The starting design was an 83-residue minibinder that laid its second and fourth helices across a largely helical face of its target, a PIN domain-containing protein from the TACK group.

Target sequence: MPSQMKRRFVDSNIFIYILLKDPRYGTACLRMLERIEKGEDEGVTSTLVVSQVIAHLARRGKDEAIKLFIDYIQEAGIAVMETTFLDFVEAVAEMNRLNLSCSMWDDLVLACQMRRGKVQEIYTNDRDFEKIGWVKPIFP

Starting binder: MTNKELAKELLKKGKKIFKNGQKMSVLERFYALASAQNIIDDDEEDEETKNEAKETKEFVKEHPDESKELYEALKEYYEKKAN

Modelled complex:
């Protein structure tokens, strides 16, 4: 057992790879969520991530998968942070300060949420998080 | 064995095995339901396979205490596809 439980933010692509059975990443993403369920990691996500998952599934016509995802999140024991207008204000400020592309706006919102929630590590397959100095991505 | 044949065997095994099944965790139930739904939603699957997946989905919803072996079988199946 590690010397202490790690707090880990969960990005949308982790849920999506499981829901849509991605052959490259689905099993690794399942193992990440298993660590959270077993209490080896403390899991955190946000309403922005929930919205990103729903939007992805909706664009693909996956109505039943949306229902399954919402049911799971309600029961999963993953803390769900609210997304506030101030999270966007802070993300835009960091975008300017760090000279990052505006295409990273949502990564920056999540990074600001992580800082507010005192979470340093994120389960994600998005390499852009490497550009944000206070965030450590953990890839599947 | 084809992916279709394997999926059918896993679905049938799930229905038959769980008389003494262990309770699925929240994540295990989610994974099993998502797996069945992916089969239902796959336009390349035949109707027999989709119907078996629909029955499996309903079984998991109604019998979470009896379905863990199905979760283990589905997990093993997708782990083999990833490799």
């Amino acid at each position: 057992m590690p010397s202490q439980m790690k707090r880990r933010f969960v990005d949308s692509n982790i849920f999506i790879y499981i829901l849509l059975k991605d052959p490259r990443y689905g099993t690794a993403c399942l193992r990440m969520l298993e660590r959270i369920e077993k209490g080896e990691d403390e899991g955190v996500t946000s309403t922005l991530v929930v919205s990103q998952v729903i939007a992805h599934l909706a664009r693909r016509g996956k109505d039943e998968a949306i229902k399954l995802f919402i049911d799971y999140i309600q029961e999963a024991g993953i803390a769900v942070m609210e997304t506030t207008f101030l999270d966007f204000v802070e993300a835009v400020a960091e975008m300017n300060r760090l000279n990052l592309s505006c295409s990273m706006w949502d990564d920056l919102v999540l990074a600001c949420q992580m800082r507010r929630g005192k979470v340093q590590e994120i389960y994600t397959n998005d390499r852009d998080f490497e550009k944000i100095g206070w965030v450590k991505p953990i890839f599947p | 064995m084809t992916n279709k044949e394997l999926a059918k065997e896993l679905l049938k095994k799930g229905k038959k095995i769980f008389k003494n099944g262990q309770k699925m965790s929240v994540l295990e139930r989610f994974y099993a339901l998502a797996s069945a739904q992916n089969i239902i939603d796959d336009d390349e699957e035949d109707e027999e396979t989709k119907n078996e997946a629909k029955e499996t989905k309903e079984f998991v919803k109604e019998h979470p205490d009896e379905s863990k072996e199905l979760y283990e079988a589905l997990k093993e199946y997708y782990e083999k596809k990833a490799n």

Every structure and effect on binding described here was computed, not measured.

Binder helix 2 supplied the hydrophobic centre. Its Leu27 nestled among target Leu30, Leu33, Glu34 and Tyr72, and its Phe30 lay against target Leu19, Leu68 and Tyr72. At the head of this helix, binder Ser25 and the backbone of Val26 and Leu27 hydrogen-bonded to target Glu37. Around the edge, binder Arg29, Lys57 and Lys75 formed salt bridges with target Glu75, Glu64 and Glu34, respectively.

The first design changed binder leucine 27 to tryptophan and arginine 29 to glutamate, and predicted affinity was far lower than at the start. The binder could no longer be placed reliably. The indole may have been too large for the leucine's site, and the glutamate may have repelled target Glu75, the arginine's former partner.

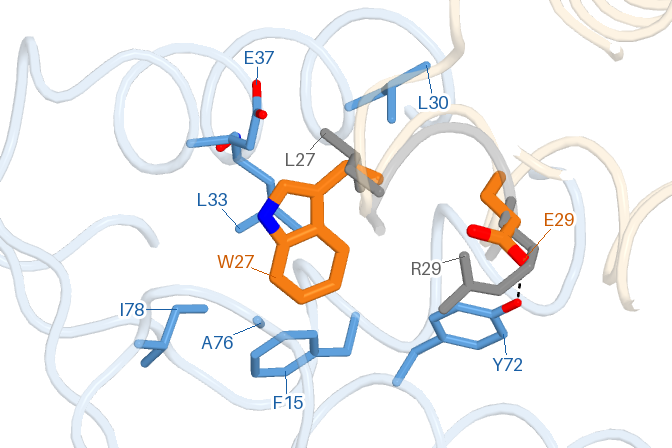
Leucine 27 to tryptophan and arginine 29 to glutamate, with old side chains gray, new ones orange, and target residues, including Leu30, Glu37 and Tyr72, blue. Dashes in these pictures mark polar contacts in a single prediction; some don't hold up in repeat predictions, and the text doesn't count them.

Changing alanine 73 to isoleucine and leucine 74 to phenylalanine in the starting binder gave a large predicted gain. Neither helix 4 position made lasting contact with the target before or after, although binder Tyr31 now reached target Ile18. The larger side chains may have adjusted the binder's own packing, but the contacts did not establish a cause. This became the running best, and both changes were carried forward.

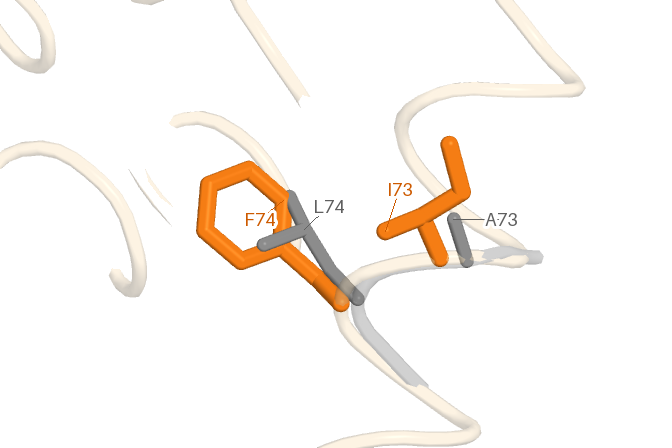
Alanine 73 to isoleucine and leucine 74 to phenylalanine, with no target residue near enough to draw.

With leucine 33 changed to phenylalanine and tyrosine 71 to histidine, the binder was far less likely to bind, by the model, than the running best. The phenylalanine still met target Leu68, but binder Gln37 no longer did. On helix 4, the histidine lost the tyrosine's hydrogen bond to target Glu34, probably for lack of reach.

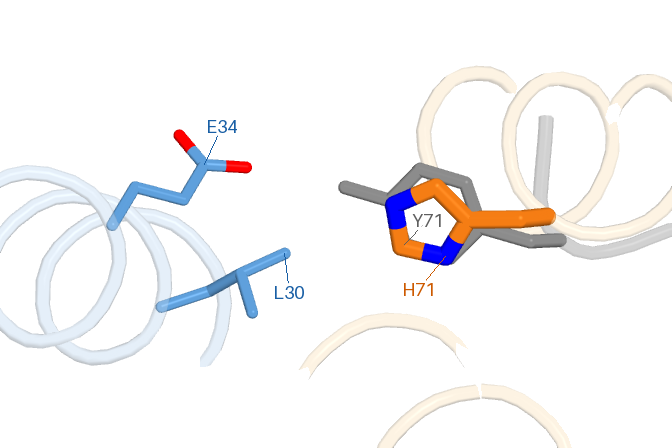
Tyrosine 71 to histidine, beside target Leu30 and Glu34.

The next design changed binder leucine 27 to phenylalanine and tyrosine 78 to asparagine, with a strongly negative predicted effect. The ring occupied much the same site as the leucine, but the backbone at binder positions 26 and 27 lost its hydrogen bonds to target Glu37, suggesting that the added bulk displaced the head of the helix. The asparagine, on helix 4, kept the tyrosine's contact with target Lys21.

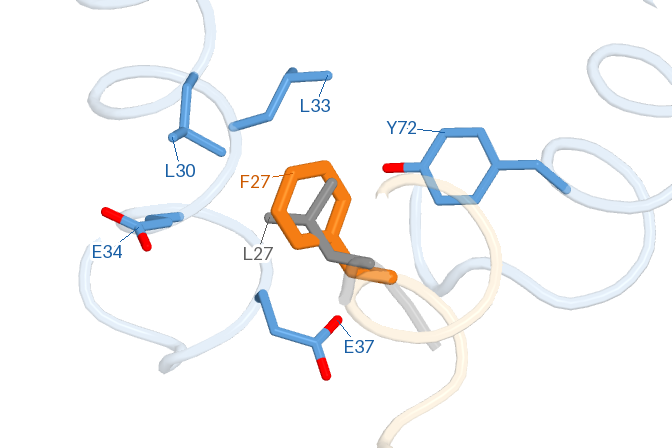
Leucine 27 to phenylalanine, among target Leu30, Leu33, Glu34, Glu37 and Tyr72.

Binder phenylalanine 30 to isoleucine, together with tyrosine 78 to tryptophan, brought a large predicted loss. Isoleucine still touched target Leu68 and Tyr72 but not Leu19, so the shorter, branched side chain apparently could not span this hydrophobic patch. The tryptophan stayed against target Lys21. A new salt bridge from binder Asp41 to target Lys62 did not rescue the design.

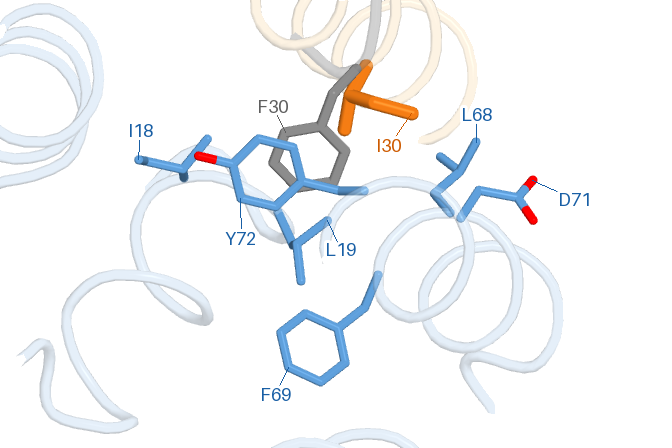
Phenylalanine 30 to isoleucine, near target Leu19, Leu68 and Tyr72.

When binder serine 25 was changed to proline and alanine 82 to leucine, predicted affinity was much lower. Proline, in the loop before helix 2, had no hydroxyl to offer target Glu37 and only grazed it. Near the binder's C terminus, the leucine settled against target Pro23, which the alanine had merely brushed, but this evidently did not compensate.

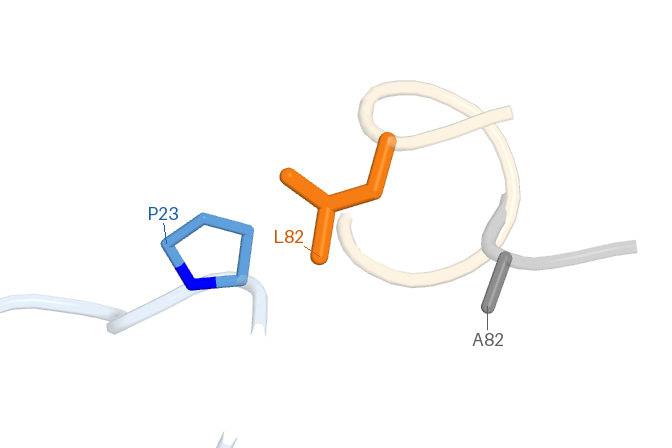
Alanine 82 to leucine beside target Pro23, with the old binder superimposed on the new pose.

Changing binder glutamine 37 to leucine and tyrosine 78 to glutamate had a strongly negative predicted effect. On helix 2, the leucine stayed beside target Glu64 and exchanged target Leu68 for Ala65. The glutamate touched target Lys21 without forming a salt bridge, a reminder that neighbouring opposite charges need not pair. Either change could have been responsible.

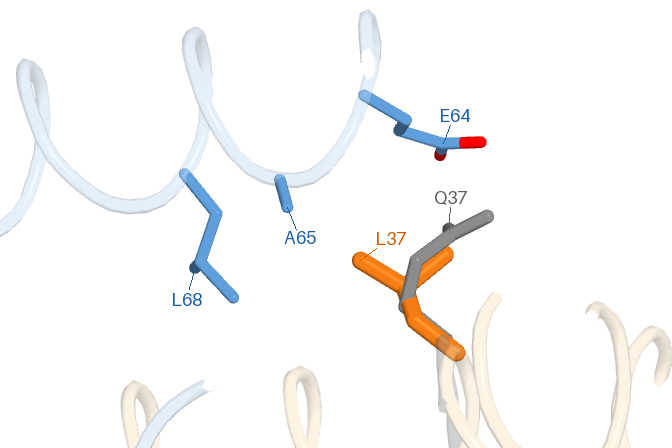
Glutamine 37 to leucine, near target Glu64, Ala65 and Leu68.

Binder leucine 27 to phenylalanine was then combined with aspartate 41 to tryptophan, for a large predicted loss. Farther along helix 2, the tryptophan kept the aspartate's contact with target Lys62 and added Ala65. The phenylalanine retained the leucine's neighbours, but the backbone hydrogen bonds to target Glu37 vanished again. Their loss in both designs with this ring pointed to a poor fit at position 27.

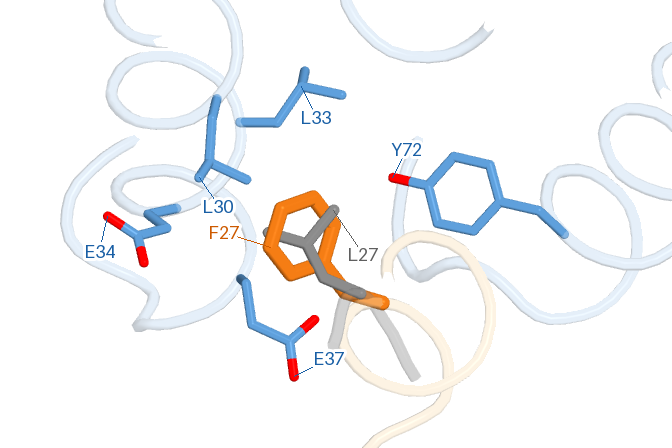
Leucine 27 to phenylalanine, surrounded by target Leu30, Leu33, Glu34, Glu37 and Tyr72.

A design changing binder leucine 27 to histidine and tyrosine 31 to tryptophan was, by the model, far less likely to bind. Histidine hydrogen-bonded to target Glu37 but lost touch with target Leu33 and Tyr72, while binder Ser25 lost its own bond to that glutamate. The tryptophan, a turn along helix 2, spread onto target Gly26 and Thr27. Broader contact there may have been a poor exchange for the leucine's hydrophobic fit.

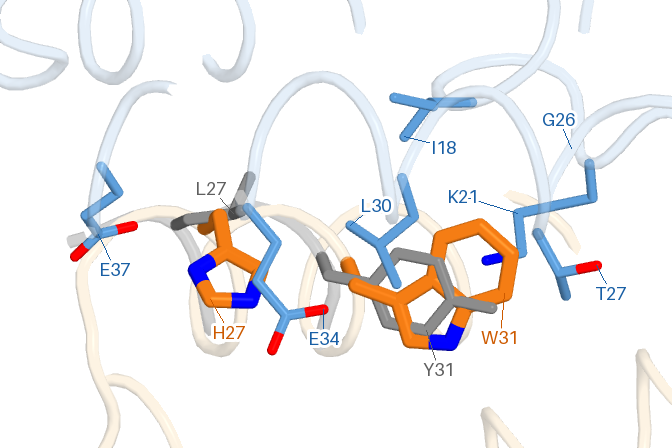
Leucine 27 to histidine and tyrosine 31 to tryptophan, with target Ile18, Lys21, Leu30 and Glu37.

Binder serine 35 to arginine and alanine 82 to isoleucine together made predicted affinity far lower. The serine, on helix 2, had hydrogen-bonded to target Lys21; arginine instead lay along that lysine and bonded to the backbone of target Ile18. Bringing like charges together may have been costly. The isoleucine found no stable partner on the target.

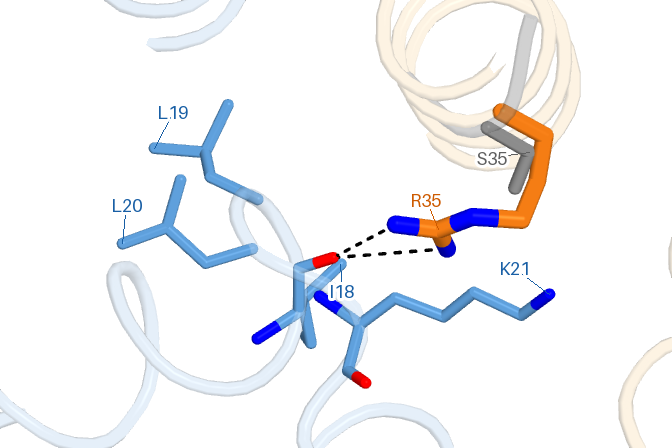
Serine 35 to arginine, beside target Ile18, Leu19, Leu20 and Lys21.

For binder leucine 27 to glutamate with lysine 81 to glutamate, the predicted effect was strongly negative. No dependable arrangement of the complex emerged. The lysine had only skimmed target Pro23, so the likelier cause was at position 27, where a carboxylate would have faced both the target's leucines and its acidic Glu34 and Glu37.

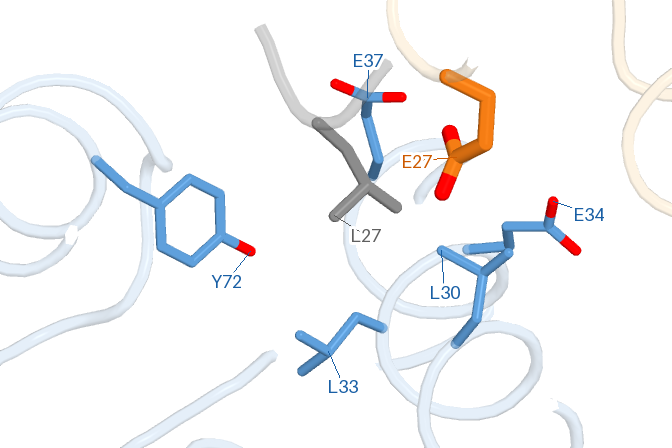
Leucine 27 to glutamate, overlaid on the earlier design's pose, with target Leu30, Leu33, Glu34, Glu37 and Tyr72.

Changing binder serine 35 to glutamate and glutamate 79 to glutamine produced a large predicted loss. Despite its complementary charge, the new glutamate simply rested against target Lys21, without the serine's hydrogen bond. On helix 4, position 79 lost its contact with target Thr27. Since long side chains of either charge had fared badly at position 35, size may have mattered more than charge, though neither was tried alone.

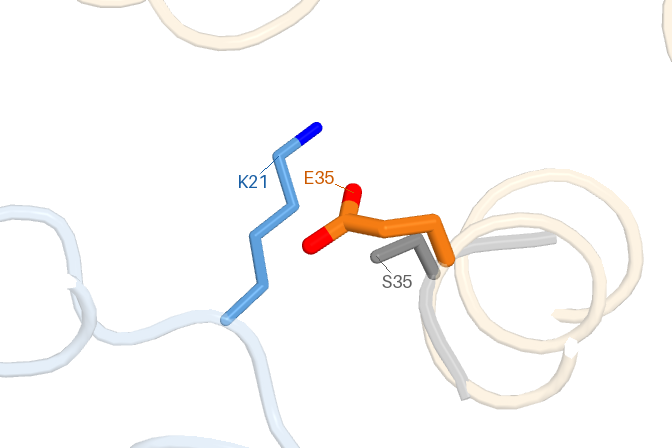
Serine 35 to glutamate, next to target Lys21.

With binder alanine 53 changed to methionine and glutamate 72 to isoleucine, predicted affinity was higher. These positions, on helices 3 and 4, had no persistent contact with the target in either form, so the contacts did not explain the gain. Firmer packing within the binder was one possibility. This design became the running best, adding both changes to Ile73 and Phe74.

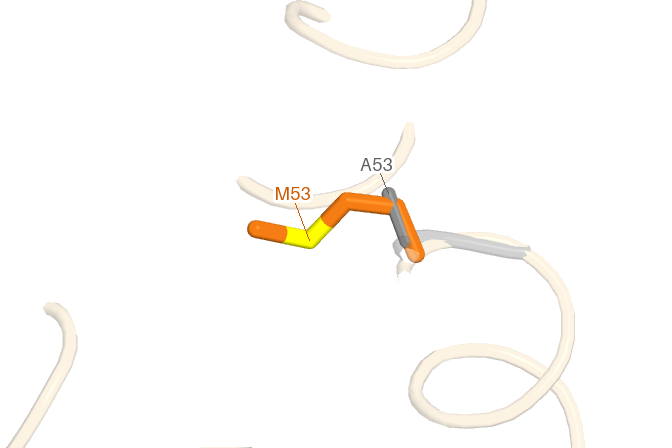
Alanine 53 to methionine, with no target residue close enough to show.

Binder tyrosine 78 to phenylalanine and glutamate 79 to lysine gave a large predicted loss against the new running best. The ring still lay on target Lys21, and the lysine gave up only a glancing contact with target Thr27, while binder Asp41 gained a salt bridge to target Lys62. These modest shifts left it unclear whether the missing hydroxyl or the reversed charge was responsible.

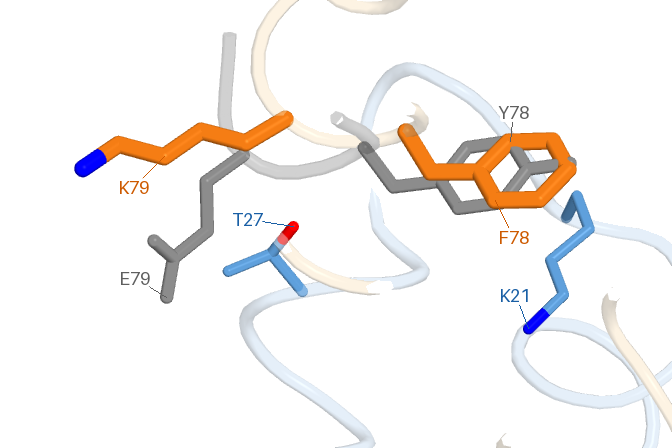
Tyrosine 78 to phenylalanine and glutamate 79 to lysine, with target Lys21 and Thr27.

After serine 25 was changed to lysine and lysine 81 to alanine, the binder was much less likely to bind, by the model. Its position on the target became uncertain. As with proline, losing the serine's hydrogen bond to target Glu37 was a plausible cause, since binder Lys81 had scarcely reached target Pro23.

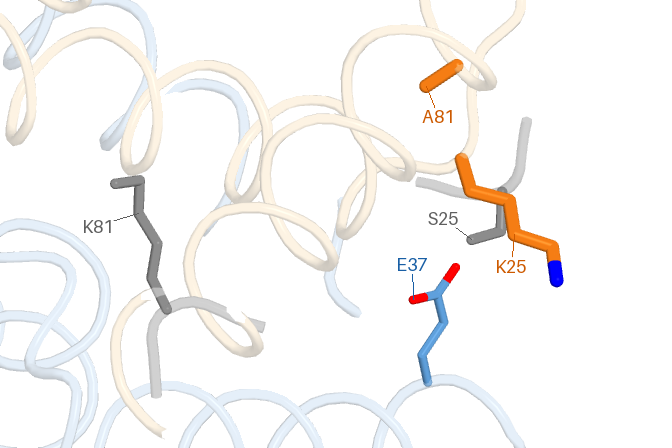
Serine 25 to lysine and lysine 81 to alanine, with target Glu37.

Changing binder asparagine 38 to alanine and glutamate 52 to methionine left predicted affinity about the same. The asparagine, on helix 2, had hydrogen-bonded to the backbone of target Leu20 and leaned on Lys21, whereas alanine only brushed target Leu19 and Lys21. Position 52, on helix 3, had no settled target contact either way. The running best was retained.

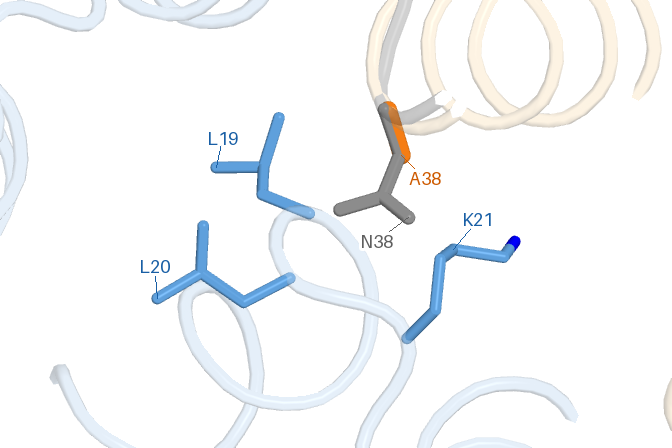
Asparagine 38 to alanine, near target Leu19, Leu20 and Lys21.

Binder asparagine 38 to alanine, paired with glutamate 58 to lysine, had an essentially neutral predicted effect. Alanine touched target Lys21 but again lacked the bond to target Leu20, and position 58, on helix 3, engaged the target in neither form. Both alanine designs thus suggested that this hydrogen bond was dispensable. Neither change was kept.

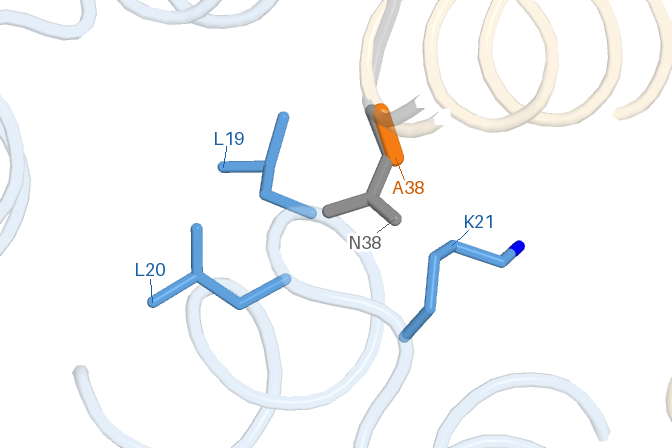
Asparagine 38 to alanine, alongside target Leu19, Leu20 and Lys21.

The best design overall carried alanine 53 to methionine, glutamate 72 to isoleucine, alanine 73 to isoleucine and leucine 74 to phenylalanine. Its predicted affinity was far higher than at the start, and its interface was modelled with confidence.

Final binder: MTNKELAKELLKKGKKIFKNGQKMSVLERFYALASAQNIIDDDEEDEETKNEMKETKEFVKEHPDESKELYIIFKEYYEKKAN

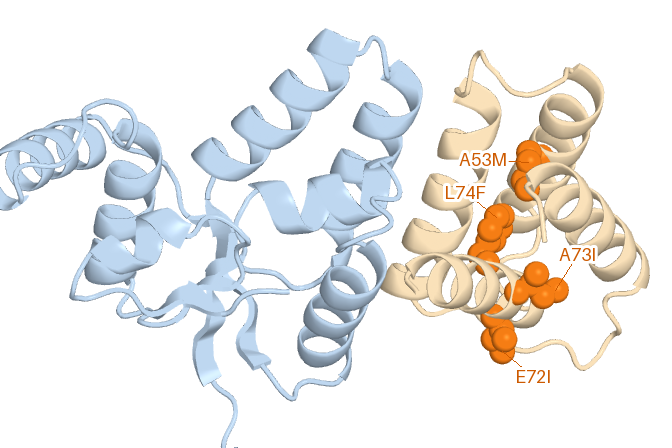
The whole final complex, with the target pale blue, the binder pale orange and side chains that differ from the start as orange spheres.

For this target, the predictions favored a closely fitted hydrophobic centre on binder helix 2: leucine at 27 against target Leu30, Leu33 and Tyr72, and phenylalanine at 30 spanning target Leu19, Leu68 and Tyr72, flanked by binder Val26, Tyr31 and Leu33. Around it they favored small hydroxyl side chains at 25 and 35 for target Glu37 and Lys21, and tyrosines at 71 and 78 for target Glu34 and Lys21. Basic residues at 29, 57 and 75 remained paired with the target's glutamates, while position 38 tolerated alanine.

Because changes came in pairs, each position's share is an inference. The predictions weighed against aromatic or charged residues at 27, long side chains at 35, replacing binder Tyr78, and disturbing the hydrogen bonds to target Glu37. They favored preserving the contact face and placing larger hydrophobic residues at certain positions outside it, on helices 3 and 4.